Designing a nanobody against a Flavobacteriales dehydratase

The target is 4a-hydroxytetrahydrobiopterin dehydratase from Flavobacteriales, possibly a single domain of it.

Target sequence: MNTHGLNKSLKNLKYNWKIIDNKIQIKVEFKDFVTAFEFMQEISKECIRINHHPNWTNSYNKLKISLFTHDLQKITDLDFKLAKIIDHKLSEYKI

Starting nanobody: QVQLVESGGGSVQAGGSLRLSCAASGYLSNFAEVAWFRQAPGKGDERVAVIYNNVGETNYADSVKGRFTISQDNAKNTVYLQMNSLKPEDTALYYCASTSRDAEFLKLNNWGQGTQVTVSS

Structure prediction before any mutation:
Amino acid sequence: MNTHGLNKSLKNLKYNWKIIDNKIQIKVEFKDFVTAFEFMQEISKECIRINHHPNWTNSYNKLKISLFTHDLQKITDLDFKLAKIIDHKLSEYKI
Amino acid sequence: QVQLVESGGGSVQAGGSLRLSCAASGYLSNFAEVAWFRQAPGKGDERVAVIYNNVGETNYADSVKGRFTISQDNAKNTVYLQMNSLKPEDTALYYCASTSRDAEFLKLNNWGQGTQVTVSS
């Protein structure tokens, strides 16, 4: 997917995902650790279902999510599929 | 720091209408989302409406669906909540909140102080 296709796909996401180090990334601050962990648990169910997983880092109420397709060494439509799932779940939280 | 100031609250009889305004001190395009919340006495906050600026999508709580409409005027940097067919249960402090696109972390980091809506029988 070229830069033009990446920018077009980013515009279809609810939240401000950024391209950093050739990955799409979002950073989220939740109200507390319990909320951040519950969110991760909900996303993990979707990751299993679609067989696609994020690289993510959690520190207390903060979560960094980076999406990338390692087998193809690039951002793919599967990364944007997961980003849309994450966007939808984020929209259900009071962040 | 962006400020959000609500106005348009007041007292109205059941079945009436009110339009609330949320005026931002900066451009609405700087927000990923703007939402209206309400807090009734002794109850937790309820998000009643939200608009997502990237996709133009709106969403509503089931309790207000079909009666409330969120909209925005980018030229005035103002988000509105049109409230129709008001019920006594809609009595609450209404306030808006937004995310900033420029913030390192996504969160509702801008909050208004609110405007009171009272609906009498």
């Amino acid at each position: 997917m070229n830069t033009h296709g990446l920018n077009k796909s980013l515009k279809n996401l609810k939240y401000n995902w950024k391209i950093i180090d050739n990955k799409i990334q979002i950073k989220v601050e939740f109200k507390d650790f319990v909320t951040a962990f519950e969110f991760m648990q909900e996303i993990s169910k979707e990751c299993i279902r679609i067989n696609h997983h994020p690289n993510w880092t959690n520190s207390y109420n903060k979560l960094k999510i980076s999406l990338f397709t390692h087998d193809l060494q690039k951002i793919t439509d599967l990364d944007f599929k997961l980003a849309k799932i994450i966007d939808h779940k984020l929209s259900e939280y009071k962040i | 720091q962006v400020q959000l100031v609500e106005s348009g609250g007041g007292s109205v009889q059941a079945g009436g209408s009110l339009r609330l305004s949320c005026a931002a001190s900066g451009y609405l395009s700087n927000f990923a989302e703007v939402a209206w919340f309400r807090q009734a006495p002794g109850k937790g906050d309820e998000r009643v409406a939200v608009i997502y600026n990237n996709v133009g999508e709106t969403n509503y709580a089931d309790s207000v669906k079909g009666r409330f409409t969120i909209s925005q005027d980018n030229a005035k940097n103002t988000v509105y909540l049109q409230m129709n067919s008001l019920k006594p249960e809609d009595t609450a402090l209404y306030y808006c909140a937004s995310t900033s696109r420029d913030a390192e972390f996504l969160k509702l980091n801008n909050w208004g102080q609110g405007t009171q809506v009272t609906v009498s029988s």

The site spans the target's helix and loop from Leu10 to Asn16, its strand from Ile26 to Glu29, and nearby Lys18, Lys62, Ser91, Lys94 and Ile95. Numbering is sequential along each chain, with no antibody scheme. All structures and binding outcomes here are computed predictions rather than measurements. Each trial alters the best design so far, called the template.

What happens with A103S and K107T in CDR3? Ala103 grazes the target's Lys18, while Lys107 forms a salt bridge with its Glu29. Predicted binding is reduced, and neither change is kept. Ser103 still only grazes Lys18, and Thr107 hydrogen-bonds to the Glu29 backbone. Losing the charge pair is the likelier cost.

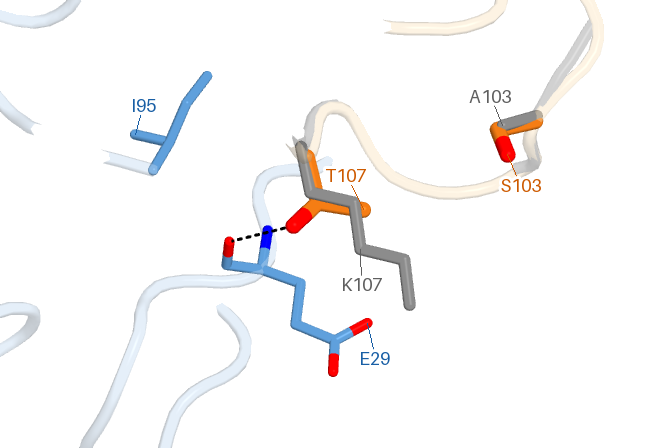
A103S and K107T with the target's Glu29 and Ile95, showing old side chains in gray, new ones in orange and target residues in blue. The close-ups each come from a single predicted structure, whose polar contacts are dashed; the text follows the consensus of the predictions, so the two can differ.

How does L106V fare? Leu106 in CDR3 rests against the target's Tyr15, Val28 and Ile95, and its backbone hydrogen-bonds to those of Lys27 and Glu29. Predicted binding is essentially unchanged, so the template stays. Valine trades Ile95 for Ile26 and keeps the backbone pairing, which may matter more than side-chain length.

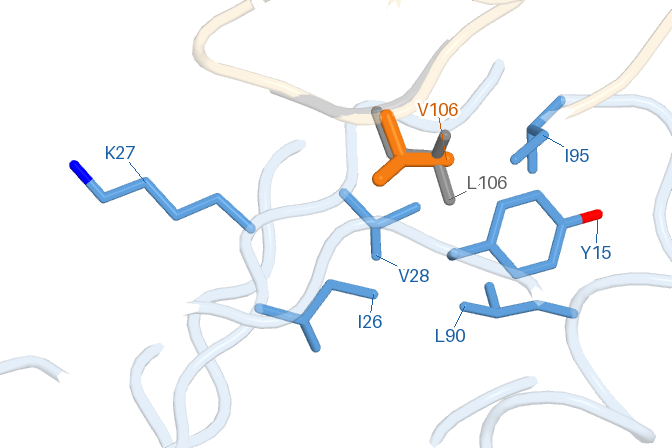
L106V among the target's Tyr15, Ile26, Lys27, Val28, Leu90 and Ile95.

What about E33Q with Y52F? Glu33 in CDR1 hydrogen-bonds to the target's Tyr15, and Tyr52 in CDR2 lies against its Lys14, Tyr15 and Ser91. Predicted affinity increases, and this becomes the template. Gln33 bonds to the Ile95 backbone, Phe52 keeps the ring's contacts, and the binder's Val55 reaches Lys14. Shedding a charge or a hydroxyl may make burial easier, but their effects cannot be separated.

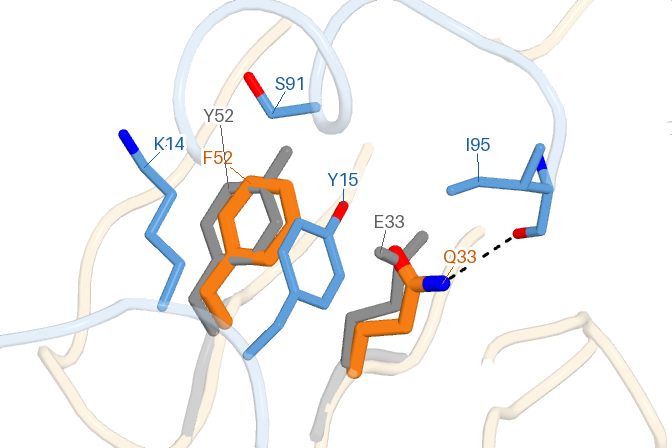
E33Q and Y52F with the target's Lys14, Tyr15, Ser91 and Ile95.

What does N54V do? Asn54 in CDR2 touches the target's Lys14 and hydrogen-bonds to the backbone there and at Leu13. The change is predicted to be tolerated, but is not adopted. Valine merely brushes Lys11, while the binder's Gln33 gains a bond to Tyr15. Asparagine's hydrogen bonds appear dispensable here.

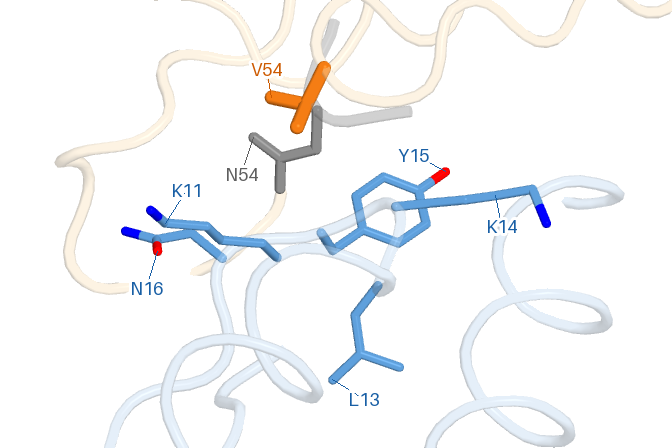
N54V beside the target's Lys11 and Leu13 through Asn16.

How does R101Y compare? Arg101 in CDR3 leans on the target's Asn16 and forms hydrogen bonds with it. Computed binding goes up, and Tyr101 joins the template. Tyrosine lies against Asn16 without those bonds, but the backbone of the binder's Ala103 now bonds there, and its Ala32 and Asn54 meet Tyr15 and Lys11. Removing a positive charge beside a lysine-rich surface may be what helps.

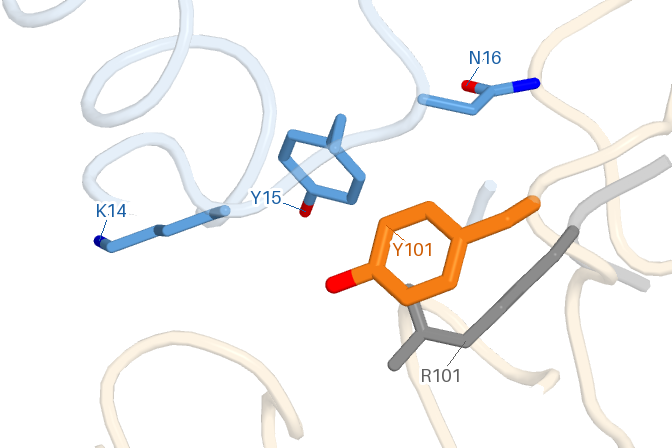
R101Y near the target's Lys14, Tyr15 and Asn16.

What follows from E104L with K107T? These CDR3 residues form salt bridges, Glu104 with the target's Lys27 and Lys107 with its Glu29. The variant scores below the template and is dropped. Leu104 rests against Lys27, and Thr107 hardly reaches Glu29. Uncharged contact seems a poor substitute for charge pairing, though the cost of E104L alone is unknown.

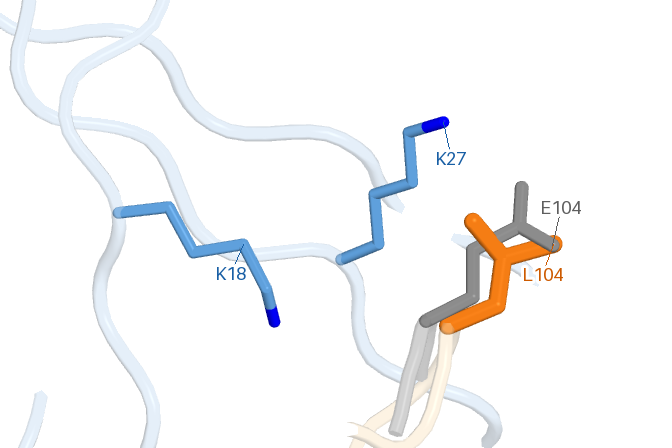
E104L with the target's Lys18 and Lys27.

What is the effect of F105D? Phe105 in CDR3 spreads across the target's Lys27, Val28, Glu29 and Lys62. Predicted affinity decreases, so phenylalanine stays. Aspartate gives up that packing and puts a negative charge near Glu29, and both probably hurt.

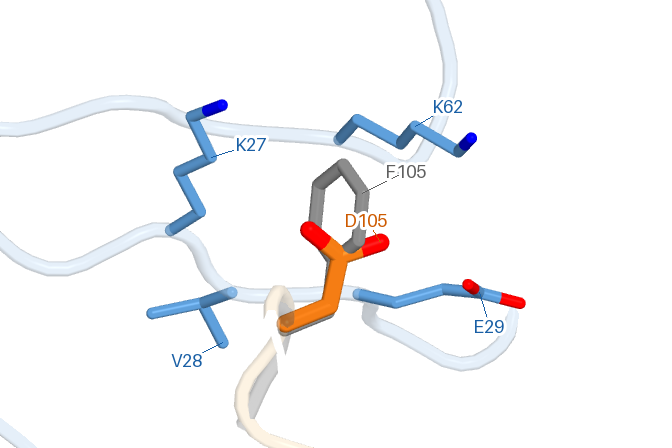
F105D facing the target's Lys27, Val28, Glu29 and Lys62.

How do A32W and N59F fare together? Ala32 in CDR1 touches the target's Tyr15, and Asn59 in CDR2 skims its Ser91. Computed binding goes down sharply, and both are discarded. Trp32 contacts Tyr15 and Asn16, while Phe59 finds no steady partner. The binder's Ala103 loses its backbone bonds to Asn16 and Lys18, and its Asn54 leaves Lys11. The added bulk may push neighbouring loops out of place.

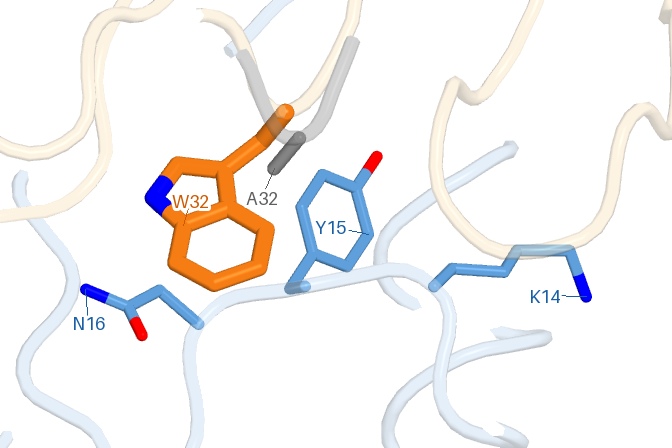
A32W beside the target's Lys14, Tyr15 and Asn16.

What does F105Y bring? It adds a hydroxyl to the ring covering the target's Lys27, Val28, Glu29 and Lys62. Predicted binding is about the same, and the template stands. Tyrosine covers the same residues, suggesting that the ring does the work.

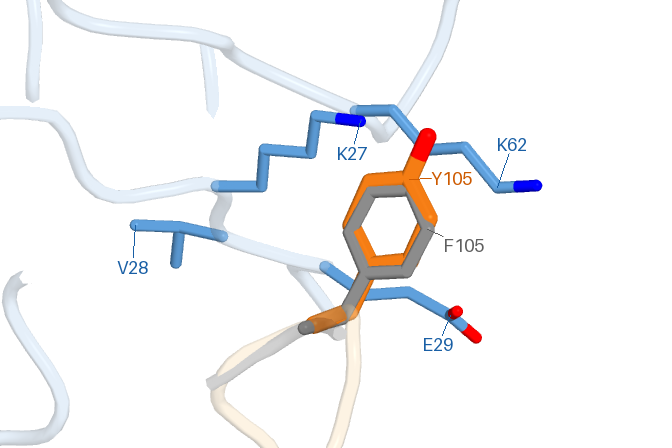
F105Y over the target's Lys27, Val28, Glu29 and Lys62.

What happens with V55I? Val55 in CDR2 sits against the target's Asn12. The variant scores level with the template and is not kept. Isoleucine also reaches Lys14, but this extra contact, at the edge of the site, apparently adds little.

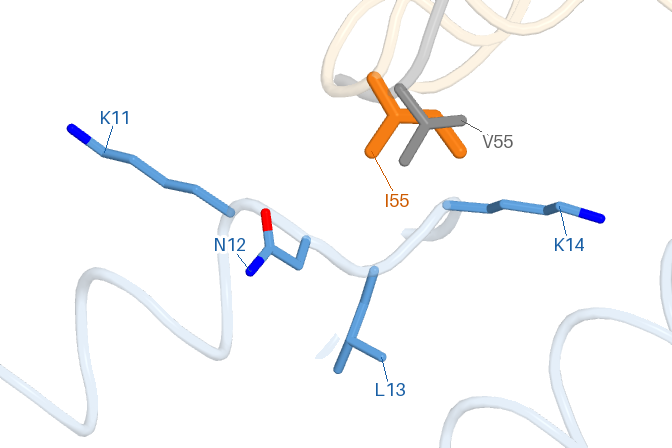
V55I alongside the target's Lys11 through Lys14.

How does L106P compare? Leu106 now nestles among the target's Tyr15, Ile26, Val28, Leu90 and Ile95, its backbone still paired with Lys27 and Glu29. The change is predicted to be very damaging, and leucine stays. Proline keeps most of the packing but loses the backbone bonds, and the binder's Leu108 leaves Ile95. Unlike valine, proline has no backbone NH to donate, which probably breaks the strand pairing.

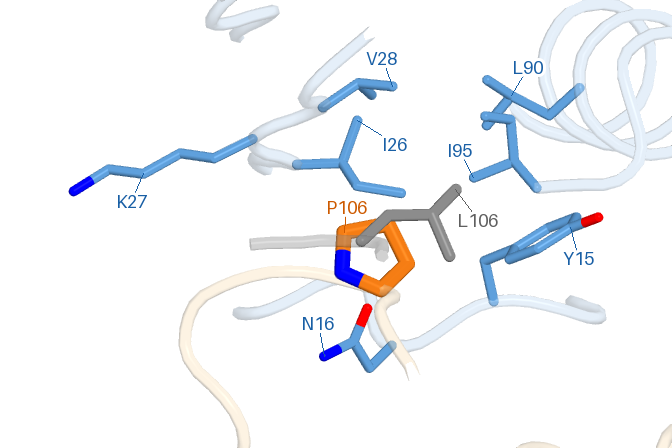
L106P with the target's Tyr15, Asn16, Ile26 through Val28, Leu90 and Ile95.

What about E57L with T99M? Glu57 in CDR2 forms a salt bridge with the target's Lys14, and Thr99 in CDR3 just brushes its Asn16. Predicted binding is greatly reduced, so the template stays. Leu57 has no steady contact, and Met99 presses against Tyr15 and Ser91. The binder shifts, its Phe52 leaving Tyr15 while its framework meets Lys94. The lost bridge, crowding by methionine, or both could be responsible.

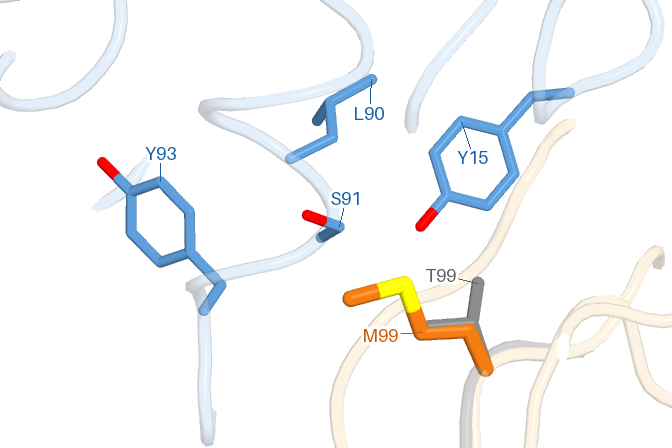
T99M with the target's Tyr15, Leu90, Ser91 and Tyr93, the old binder overlaid on the new pose.

What results from L106V with L108W? In CDR3, Leu106 fills the hydrophobic patch around the target's Tyr15 and Val28, and Leu108 touches its Ile95. Predicted binding is improved, and both changes enter the template. Val106 keeps the strand pairing, while Trp108 lies against Ile95 and hydrogen-bonds to the Lys94 backbone. The binder's Val55 gains Leu13 and Lys14, though its Ala103 loses its backbone bonds. Since L106V alone was neutral on an earlier template, tryptophan, with its broad ring and NH donor, is the likelier source of the gain.

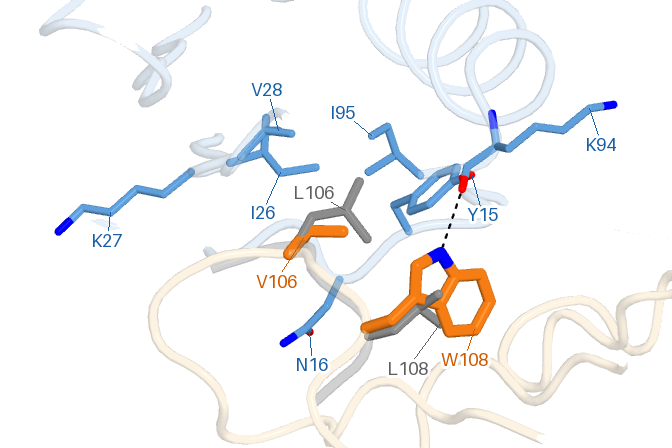
L106V and L108W with the target's Tyr15, Asn16, Ile26 through Val28, Lys94 and Ile95.

What does F105Q do? Phe105 still covers the target's Lys27, Val28, Glu29 and Lys62. The variant scores far below the template and is set aside. Glutamine makes only glancing contact with these residues. As it is uncharged, the result points to the missing ring, whose flat face suits the hydrocarbon stretches of lysine and glutamate.

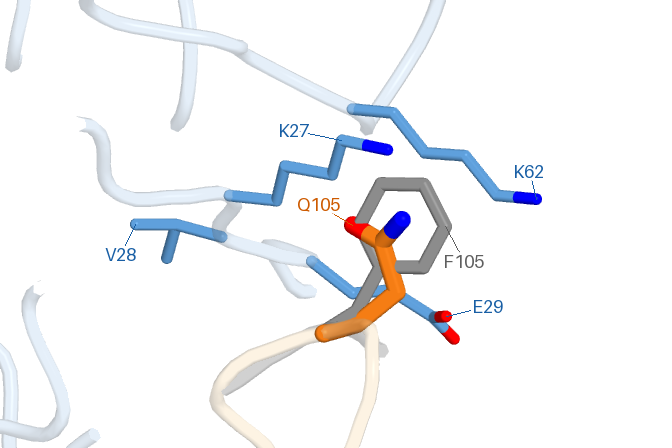
F105Q opposite the target's Lys27, Val28, Glu29 and Lys62.

How do A32G and Y101W fare? Ala32 now only grazes the target's Asn16, while Tyr101 rests on it and bonds to it through the backbone. Computed binding holds roughly steady, and neither is adopted. Gly32 has no steady contact, and Trp101 keeps Tyr101's contacts while adding Tyr15. Either both changes matter little or they offset each other.

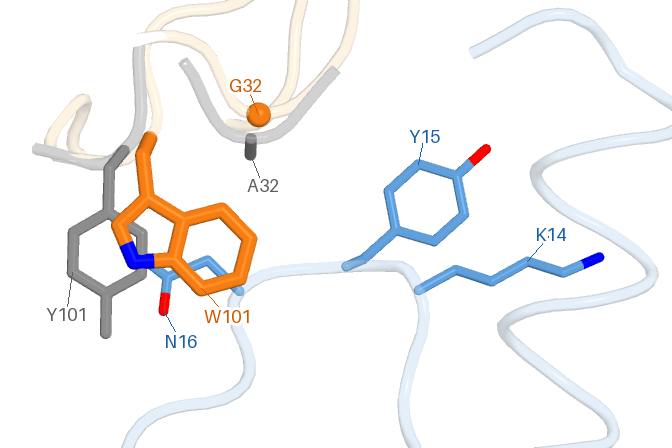
A32G and Y101W near the target's Lys14, Tyr15 and Asn16.

What about Y101T? It replaces the ring that lies against the target's Asn16. Predicted binding is practically unchanged, and tyrosine stays. Threonine keeps only the backbone bond to Asn16, while the binder's Val106 reaches Ile95. The ring seems optional, consistent with the earlier gain coming from removing arginine.

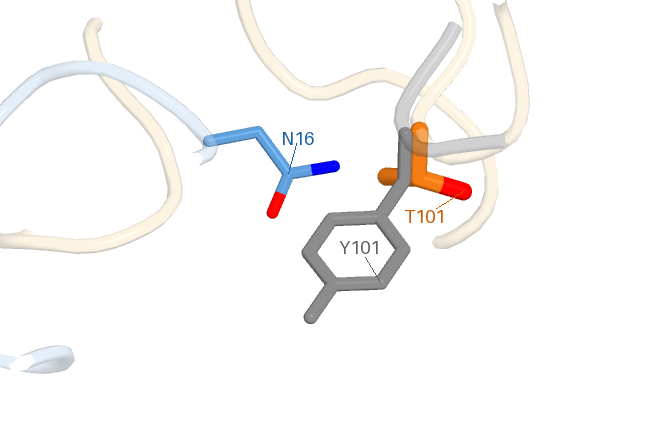
Y101T beside the target's Asn16.

What happens with Y101H and K107P? Tyr101 contacts the target's Asn16, and Lys107 pairs with its Glu29. Predicted affinity decreases steeply, and the template stands. His101 keeps the backbone bond, but Pro107 touches Ile95 instead of Glu29, and the binder's Trp108 loses its bond to Lys94. Since position 101 accepts threonine, proline is the main suspect, removing a charge pair and perhaps distorting the loop.

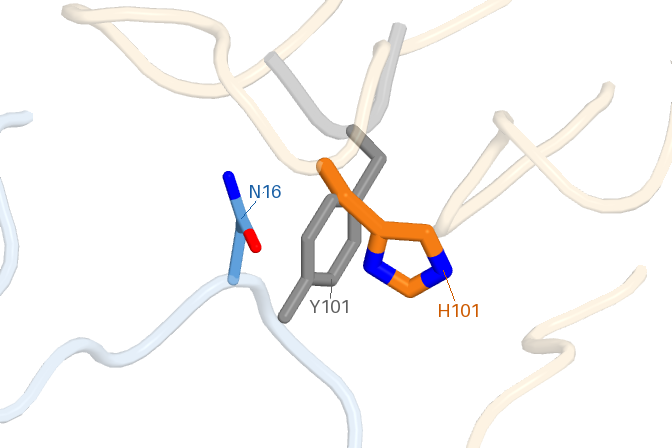
Y101H beside the target's Asn16.

How do N54I and W108S compare? Asn54 hydrogen-bonds to the target's Leu13 backbone, and Trp108 engages its Lys94 and Ile95. Computed binding goes down heavily, and both are dropped. The modelled placement is too uncertain to assign new contacts. Valine was tolerated at position 54, so losing tryptophan is the likelier cause, though isoleucine may contribute.

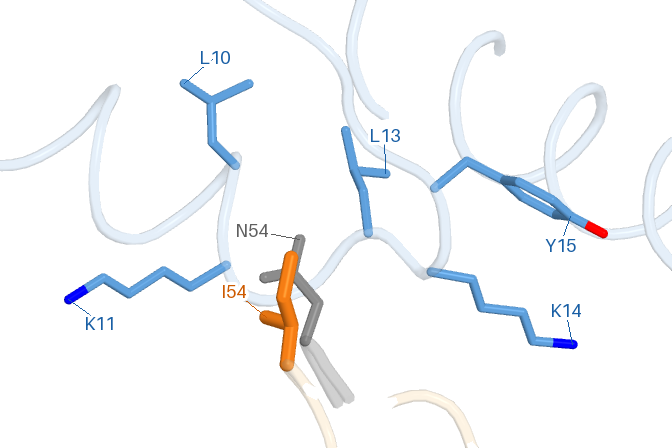
N54I near the target's Leu10, Lys11 and Leu13 through Tyr15, the variant overlaid on the earlier design's pose.

The best design overall carries E33Q, Y52F, R101Y, L106V and L108W. Its predicted binding is greatly improved over the start, and its interface is modelled with confidence.

Final nanobody: QVQLVESGGGSVQAGGSLRLSCAASGYLSNFAQVAWFRQAPGKGDERVAVIFNNVGETNYADSVKGRFTISQDNAKNTVYLQMNSLKPEDTALYYCASTSYDAEFVKWNNWGQGTQVTVSS

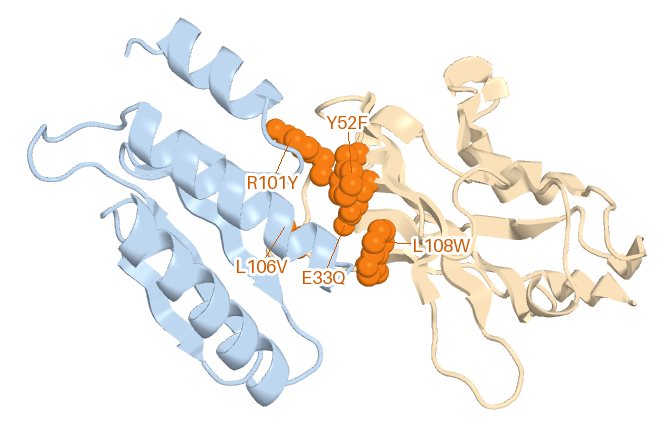
The final complex, with the target pale blue, the binder pale orange and side chains that differ from the start as orange spheres.

For this target, the predictions favor an interface carried by binder positions 104 to 108. Position 105 needs an aromatic ring, phenylalanine or tyrosine, over the target's Lys27 to Glu29 and Lys62. Position 106 suits leucine or valine, with a backbone free to pair with the target's strand, and 108 suits tryptophan against the target's Lys94 and Ile95. The binder's Glu104, Lys107 and Glu57 appear worth keeping opposite the target's Lys27, Glu29 and Lys14, although each was only changed alongside another residue.

The predictions also favor the binder's Gln33 and Phe52 as a pair, and an uncharged residue at 101, while positions 54 and 55 allow some latitude. They argue against aspartate or glutamine at 105 and proline at 106 and, less certainly because the changes were paired, against proline at 107, serine at 108 and added bulk at 32, 59 or 99.